Designing a nanobody against ferrous iron transport protein A

The target is ferrous iron transport protein A from Clostridia, a small protein associated with bacterial iron uptake. The binder is a nanobody of 117 residues.

Target sequence: MPISMATVGTAYTIKKISGNTEVRSHLKSMGFNEGTEVKLITQLDGDVIIHVKESRVAINKDQARHILV

Starting nanobody: QVQLVESGGGLVQPGGSLRLSCAASRSISSLNRAGWYRQAPGKERESVASHYASGYTSYADSVKGRFTISRDNAKNTVYLQMNSLKPEDTAVYYCTTIEFNRVSRSWGQGTQVTVSS

Predicted structure:
Amino acid sequence: MPISMATVGTAYTIKKISGNTEVRSHLKSMGFNEGTEVKLITQLDGDVIIHVKESRVAINKDQARHILV
Amino acid sequence: QVQLVESGGGLVQPGGSLRLSCAASRSISSLNRAGWYRQAPGKERESVASHYASGYTSYADSVKGRFTISRDNAKNTVYLQMNSLKPEDTAVYYCTTIEFNRVSRSWGQGTQVTVSS
Repeated sequence: MPISMATVGTAYTIKKISGNTEVRSHLKSMGFNEGTEVKLITQLDGDVIIHVKESRVAINKDQARHILV
Repeated sequence: QVQLVESGGGLVQPGGSLRLSCAASRSISSLNRAGWYRQAPGKERESVASHYASGYTSYADSVKGRFTISRDNAKNTVYLQMNSLKPEDTAVYYCTTIEFNRVSRSWGQGTQVTVSS
């Protein structure tokens, strides 16, 4: 399921990063990789705030649908 | 909190161009996401364009090929170049940012763009 549909505050492991090369490279640069643990923090006005590694980062829903847990 | 000040809005004919500016109160290199939202009368606020710290940009389908978002780090300013404007682009345009490690968004006051013949 996309991380945007995950339970807030629960840790999940990324199973797949989908999308074209540009979006995958961008997501990898922010720390999103297969096997990485993530946690949905909140959603505000079309942004998804995710804890990944040691940071909280924001992406839009369009990007979040490519992070499959 | 970062403060954001928009400028460059106005009245323009269909097919015209405008460049919106958003001046930030601190270095824009600390911004995870900088972008533009708009709200037309009677509609929900929608994302128009975003520029991420990685250099990745995204656009709403309705503005792709017409609008270009950019940053000038030396001036701490984010721009939205709007070309081939249509009446449907009429809205209040808001500059917005999310800083790294924050869970809240900063908003500017908005600038009105009106596209009318």

The target site spans helical residues (Glu22, Val23, His26, Ser29, Met30, Asp62, Gln63), strand residues (Asp47, Ile49, Ser55 to Asn60) and loop residues (Leu44 to Gly46, Glu54). Numbering runs sequentially along each chain, not by an antibody scheme. All structures and binding effects here are computed predictions, and none is a laboratory measurement.

Every mutation is made in the nanobody, on the running best. At first that is the starting design, which has no reliably predicted position on the target.

1. Which direction does predicted binding move with Ser30→Asp/Leu31→Phe/Arg33→Ala/Asn101→Glu? Downward. Three changes in CDR1 and one in CDR3 make the nanobody more negative, and it still finds no convincing placement. With no dependable contacts before or after, no single mutation can be blamed, and the starting design stays.

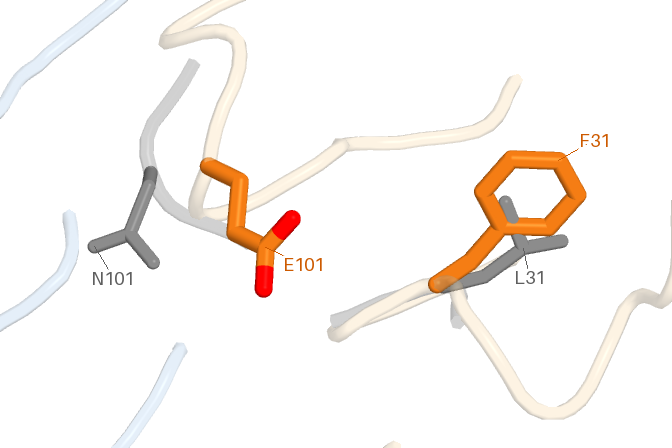
Asn101→Glu and Leu31→Phe, with the old binder laid onto the new pose and no target residue near enough to draw; close-ups show old side chains in gray, new ones in orange and target residues in blue. Only one of the repeated predictions is pictured each time, with dashes for its possible hydrogen bonds; the description keeps to bonds found in a majority of the models.

2. What does Asn32→Leu/Ser54→Pro/Val103→Ile/Arg105→Ser do to modelled binding? It impairs it. The candidate alters all three CDRs, mostly toward less polar side chains, but its docking remains uncertain. There are no contacts to explain the decline, and the candidate is set aside.

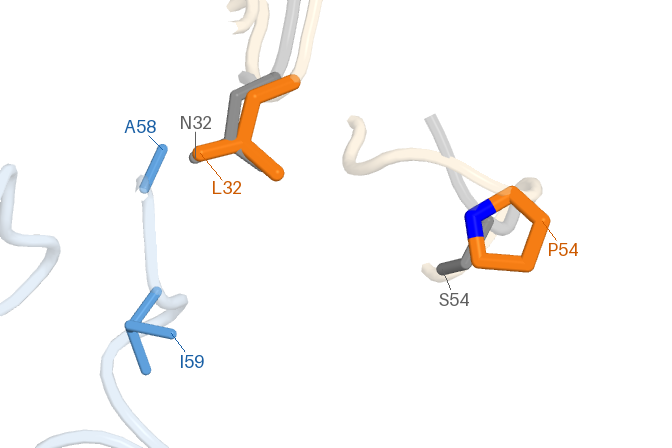
Asn32→Leu and Ser54→Pro near target Ala58 and Ile59, with the old binder laid onto the new pose.

3. Does Asn32→Thr/Ser54→Gly/Tyr56→Asn at least match the running best in predicted binding? No, it falls short. Besides the CDR1 swap, CDR2 gives up a serine hydroxyl and an aromatic ring. Again no trustworthy interface appears to show why, and the starting design remains the running best.

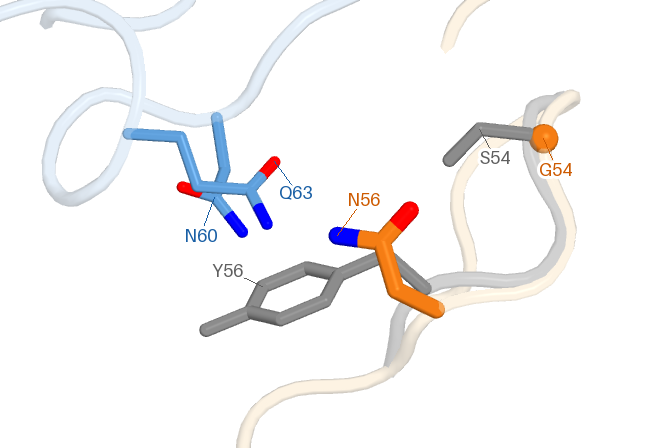
Tyr56→Asn and Ser54→Gly near target Asn60 and Gln63, with the old binder laid onto the new pose.

4. Which way does computed binding go with Ser54→Asp/Ser58→Arg/Phe100→Arg/Arg102→Ser? Upward, and a credible pose emerges. In CDR2, Asp54 hydrogen-bonds to target His26 and Ser29, while Arg58 lies against target Asn60 and forms a salt bridge with Asp62. Both reach farther than serine and bring a charge suited to their polar partners. In CDR3, Arg100 has no consistent contact and Ser102 only grazes target Ile49. All four mutations are carried forward.

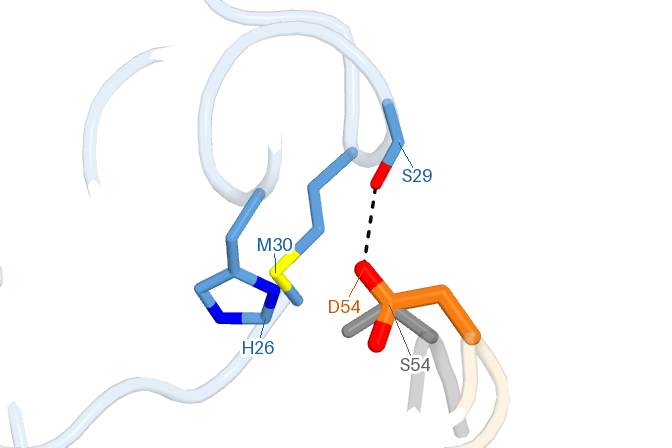
Ser54→Asp beside target His26, Ser29 and Met30.

5. How does Asp54→Ser/Arg58→Ser affect predicted binding? It impairs it. Restoring the two CDR2 serines removes the groups that engaged target His26, Ser29 and Asp62, and the pose becomes unreliable again. The CDR3 changes of candidate 4 are therefore insufficient alone. The CDR2 pair matters, although its members are not tested separately here, and it stays.

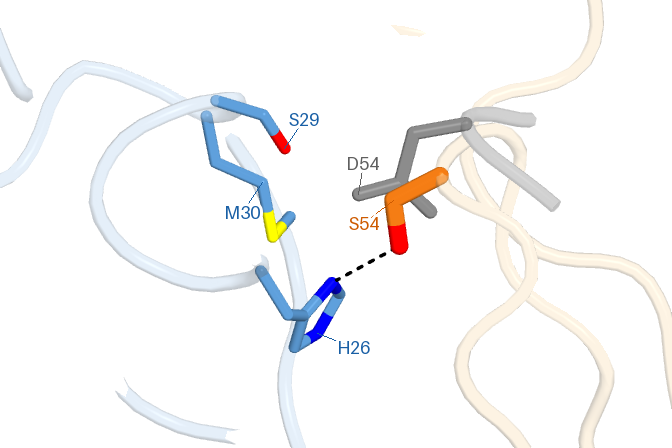
Asp54→Ser beside target His26, Ser29 and Met30.

6. Is Asn101→Lys/Arg105→Glu expected to bind at least as well as the running best? No, it falls far short. In CDR3, Asn101 hydrogen-bonds to the backbone of target Arg56, and Arg105 pairs with target Asp47. The candidate has no dependable pose. Like charges may be responsible, since lysine would sit near the target's arginine and glutamate near its aspartate. Candidate 4 stays.

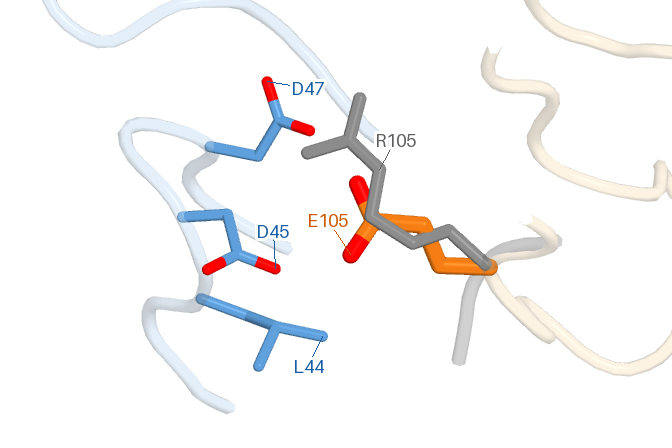
Arg105→Glu near target Leu44, Asp45 and Asp47, with the variant laid onto the earlier pose.

7. Where does Arg33→Asn/Ile98→Lys take predicted binding? Sharply downward. Arg33 in CDR1 forms a salt bridge with target Asp47 and a hydrogen bond with Asn60, while Ile98 in CDR3 rests on target Ala58. Asparagine cannot supply that charge or reach, and lysine would put a charge on a nonpolar patch. Either could explain why the docking dissolves, and neither is kept.

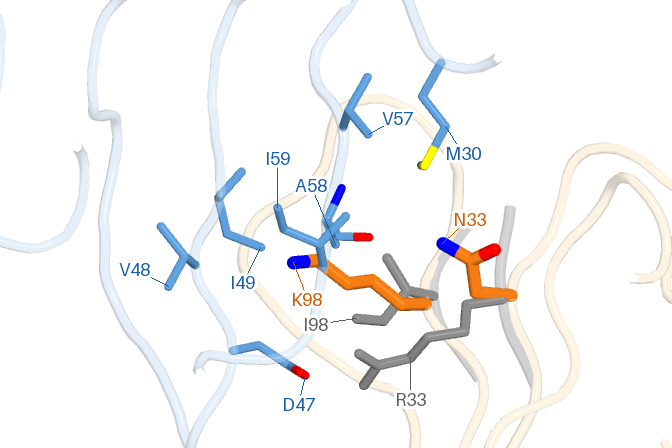
Arg33→Asn and Ile98→Lys near target Asp47, Ile49 and Ala58, with the variant laid onto the earlier pose.

8. What does Tyr52→His/Asp54→Asn/Tyr56→Arg do to computed binding? It impairs it severely, leaving no credible pose. In CDR2, Tyr52 packs against target His26, Met30, Ile59 and Gln63 and hydrogen-bonds to Asn60 and Gln63. Tyr56 covers target Glu22, Val23, His26 and Gln63. Replacing both rings while neutralizing Asp54 probably strips away too much of the fit to the helices. Candidate 4 stays.

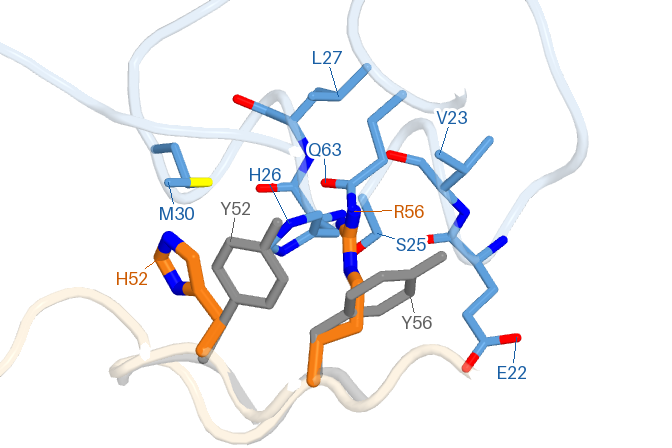
Tyr52→His and Tyr56→Arg near target Glu22, Val23, His26, Met30 and Gln63, with the variant laid onto the earlier pose.

9. Does Ile98→Tyr/Arg105→Phe clear the bar set by the running best in predicted binding? Yes, and surpasses it. Where Ile98 touched only target Ala58, Tyr98 spreads over Ile49, Arg56, Val57 and Ala58. Phe105 trades the salt bridge for packing against target Leu44, Asp47, Ile49 and Ala58. Two CDR3 rings plausibly cover this largely hydrophobic patch more fully.

Elsewhere, binder Asn32 gains contact with target Val57, framework Arg45 pairs with target Asp45, and framework Ser47 hydrogen-bonds to target Asn60, while binder Val103 leaves target Arg56. Both mutations are carried forward.

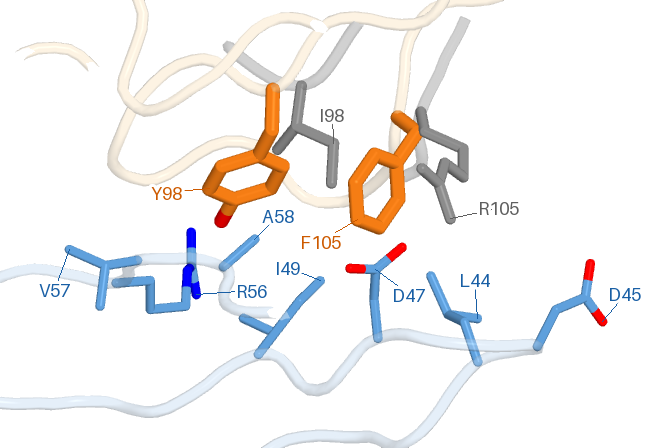
Arg105→Phe and Ile98→Tyr against target Leu44, Asp47, Ile49, Arg56, Val57 and Ala58.

10. Which direction does modelled binding move with Tyr56→Glu/Ser102→Thr? Steeply downward, with no reliable placement left. Binder Tyr56 lies on target Glu22, Val23 and His26, whereas Ser102 only brushes target Arg56. The CDR2 change is the likelier cause, because it removes a ring and brings a negative charge toward target Glu22. Candidate 9 stays.

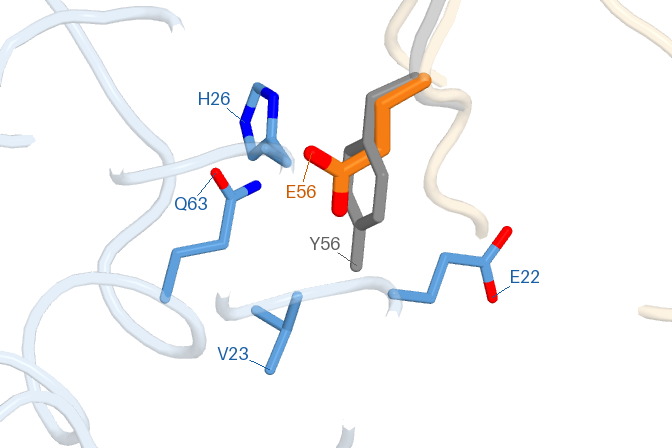
Tyr56→Glu near target Glu22, Val23, His26 and Gln63, with the variant laid onto the earlier pose.

11. What is the predicted effect of Arg33→Gly/Tyr98→Gln on binding? It impairs it greatly, and the pose is no longer credible. Glycine cannot replace the salt bridge from binder Arg33 to target Asp47. Glutamine offers less nonpolar surface than Tyr98 laid across target Ile49, Arg56, Val57 and Ala58. The same two positions change in candidate 7, so their shares remain unresolved. Candidate 9 stays.

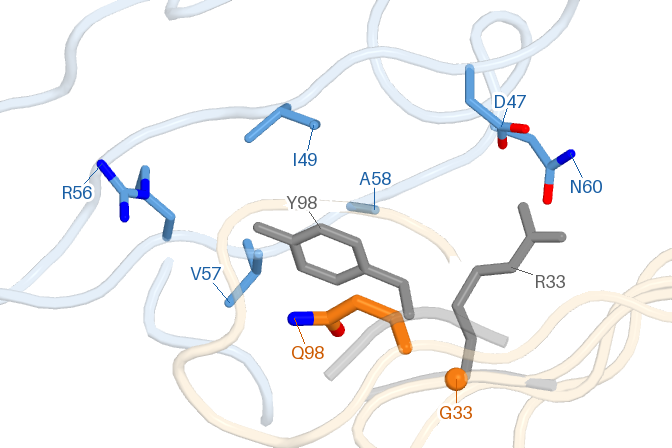
Tyr98→Gln and Arg33→Gly near target Asp47, Ile49, Val57 and Ala58, with the variant laid onto the earlier pose.

12. Is Asn32→Val/Tyr52→Gln/Tyr56→Thr/Arg100→Gln predicted to hold level with the running best? No, it falls far below. Binder Asn32 hydrogen-bonds to the backbone of target Ala58, which a valine side chain cannot do. Arg100 now hydrogen-bonds to target Ser55, and both residues lean on target Val57. Both CDR2 tyrosines are also taken off the helices. The loss of a defined pose cannot be pinned on one change, and candidate 9 stays.

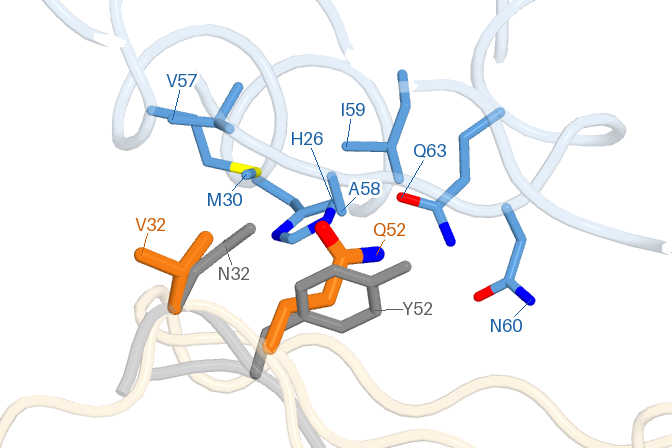
Tyr52→Gln and Asn32→Val near target His26, Val57, Ala58, Asn60 and Gln63, with the variant laid onto the earlier pose.

13. Which way does predicted binding go with Ala53→Ser/Ser102→His/Ser104→Asp? Upward. Ser53 in CDR2 just reaches target Met30, and Asp104 in CDR3 skims target Leu44 and Ile49, where neither predecessor had a lasting contact. His102 brushes target Arg56 as serine did. Such faint contacts do not explain the gain, but all three mutations are carried forward.

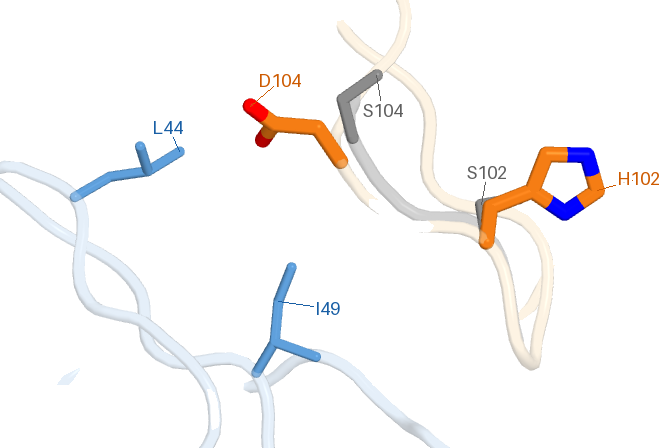
Ser104→Asp and Ser102→His, with target Leu44 and Ile49.

14. What does Tyr52→Trp/Ser53→Ile do to computed binding? It impairs it heavily, and the nanobody shifts on the target. Trp52 packs against target Asp47, Ala58, Ile59 and Asn60, giving up tyrosine's contact with His26 and its hydrogen bonds to Asn60 and Gln63. Ile53 has no lasting contact.

Framework Tyr37 loses its hydrogen bonds to target Gly46 and Asp47. New contacts from binder Asn32, Tyr37 and Asp54 to target Ala58, Leu44 and Gln63, respectively, apparently do not compensate. Tryptophan, bulkier and lacking a hydroxyl, probably fits the tyrosine's place poorly. Candidate 13 stays.

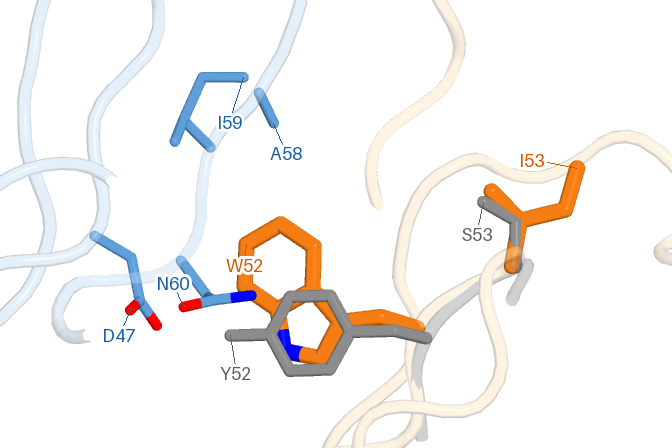
Tyr52→Trp and Ser53→Ile near target Asp47, Ala58, Ile59 and Asn60, with the old binder laid onto the new pose.

15. Does Asp54→Asn/Tyr98→Phe reach the running best in predicted binding? No, it falls far short. Asn54 still hydrogen-bonds to target His26 and Ser29, adding a bond to the His26 backbone but packing less against both. Phe98 touches the same four target residues as tyrosine. These contacts do not account for so large a drop. The lost charge, the lost hydroxyl or both may matter, and candidate 13 stays.

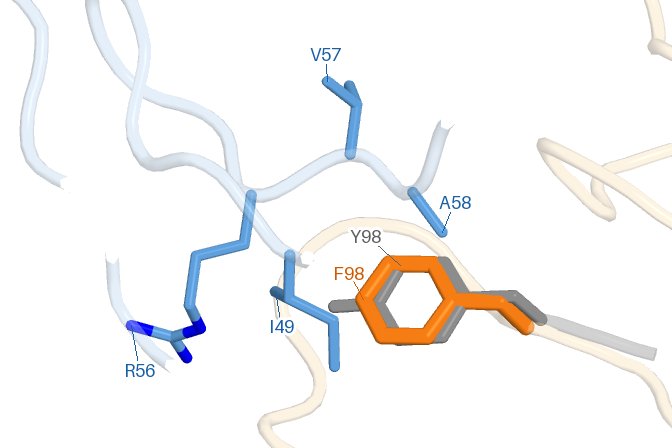
Tyr98→Phe against target Ile49, Arg56, Val57 and Ala58.

16. Where does Leu31→Phe/His102→Ser take modelled binding? Upward. Neither leucine nor phenylalanine at position 31 in CDR1 holds a contact with the target, and Ser102 grazes target Arg56 just as histidine did. The contacts offer no explanation, though an effect on loop shape is possible. Both mutations are kept, including Leu31→Phe, which was also part of the unsuccessful candidate 1.

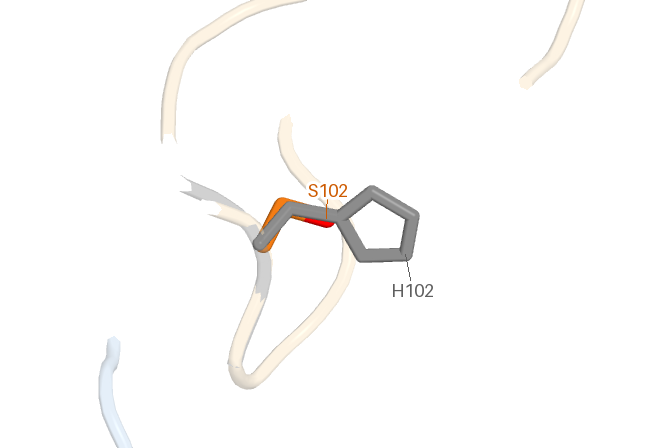
His102→Ser, with no target residue near enough to draw.

17. How does Tyr52→Lys/Arg58→Met affect predicted binding? It impairs it severely, and no convincing pose survives. Lysine lacks the ring that Tyr52 sets against target His26, Ile59 and Gln63, and is unlikely to reproduce its hydrogen bonds. Methionine cannot replace the salt bridge from binder Arg58 to target Asp62. Two neighboring CDR2 anchors thus appear to go at once, and the candidate is dropped.

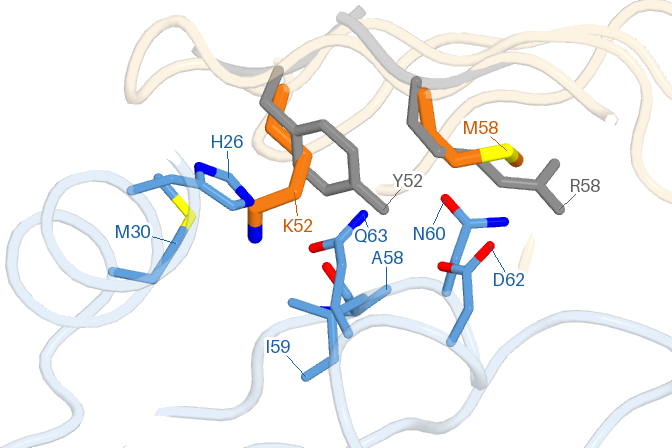
Tyr52→Lys and Arg58→Met near target His26, Ile59, Asn60, Asp62 and Gln63, with the variant laid onto the earlier pose.

The overall best is candidate 16, which accumulates the changes of candidates 4, 9, 13 and 16. Relative to the start, it carries Leu31→Phe/Ala53→Ser/Ser54→Asp/Ser58→Arg/Ile98→Tyr/Phe100→Arg/Arg102→Ser/Ser104→Asp/Arg105→Phe. Its predicted binding is far better than the starting design's, and its modelled interface is moderately confident.

Final nanobody: QVQLVESGGGLVQPGGSLRLSCAASRSISSFNRAGWYRQAPGKERESVASHYSDGYTRYADSVKGRFTISRDNAKNTVYLQMNSLKPEDTAVYYCTTYERNSVDFSWGQGTQVTVSS

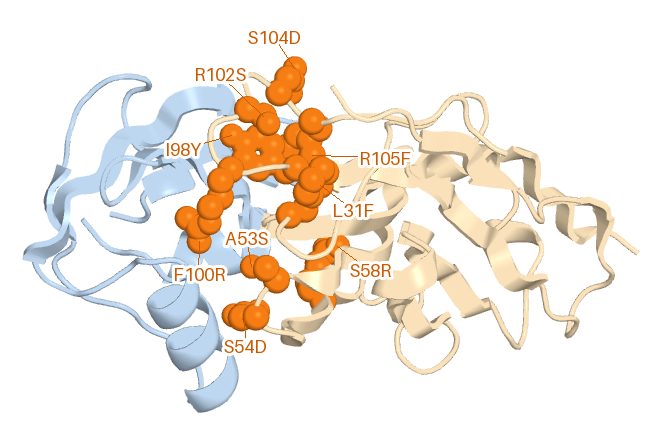
The final complex, with the target in pale blue, the binder in pale orange and side chains that differ from the start as orange spheres.

What does this target want from a binder? On the helical side, the predictions favor a CDR2 with tyrosine at 52 to pack and hydrogen-bond around target Asn60 and Gln63, and tyrosine at 56 against target Glu22 and His26. They also favor aspartate at 54 for target His26 and Ser29, and arginine at 58 for target Asp62.

On the strands, they favor aromatic CDR3 residues, Tyr98 and Phe105, over the patch formed by target Leu44, Ile49, Val57 and Ala58. Binder Asn32 and Asn101 supply hydrogen bonds to the target backbone, and Arg100 reaches target Ser55. Binder Arg33 and Arg45 meet the acidic target residues Asp47 and Asp45, supported by hydrogen bonds from framework Tyr37, Ser47 and Ser50. Binder positions 31, 53, 102 and 104 change in improved candidates but make little contact, so they suggest no firm rule.

The predictions argue against replacing either CDR2 tyrosine, removing the charges at binder positions 33, 54 and 58, putting lysine or glutamine at 98, or placing glutamate opposite the target's acidic residues. Even conservative swaps deserve caution. Since every candidate combines mutations, these preferences are better supported in groups than for any single residue.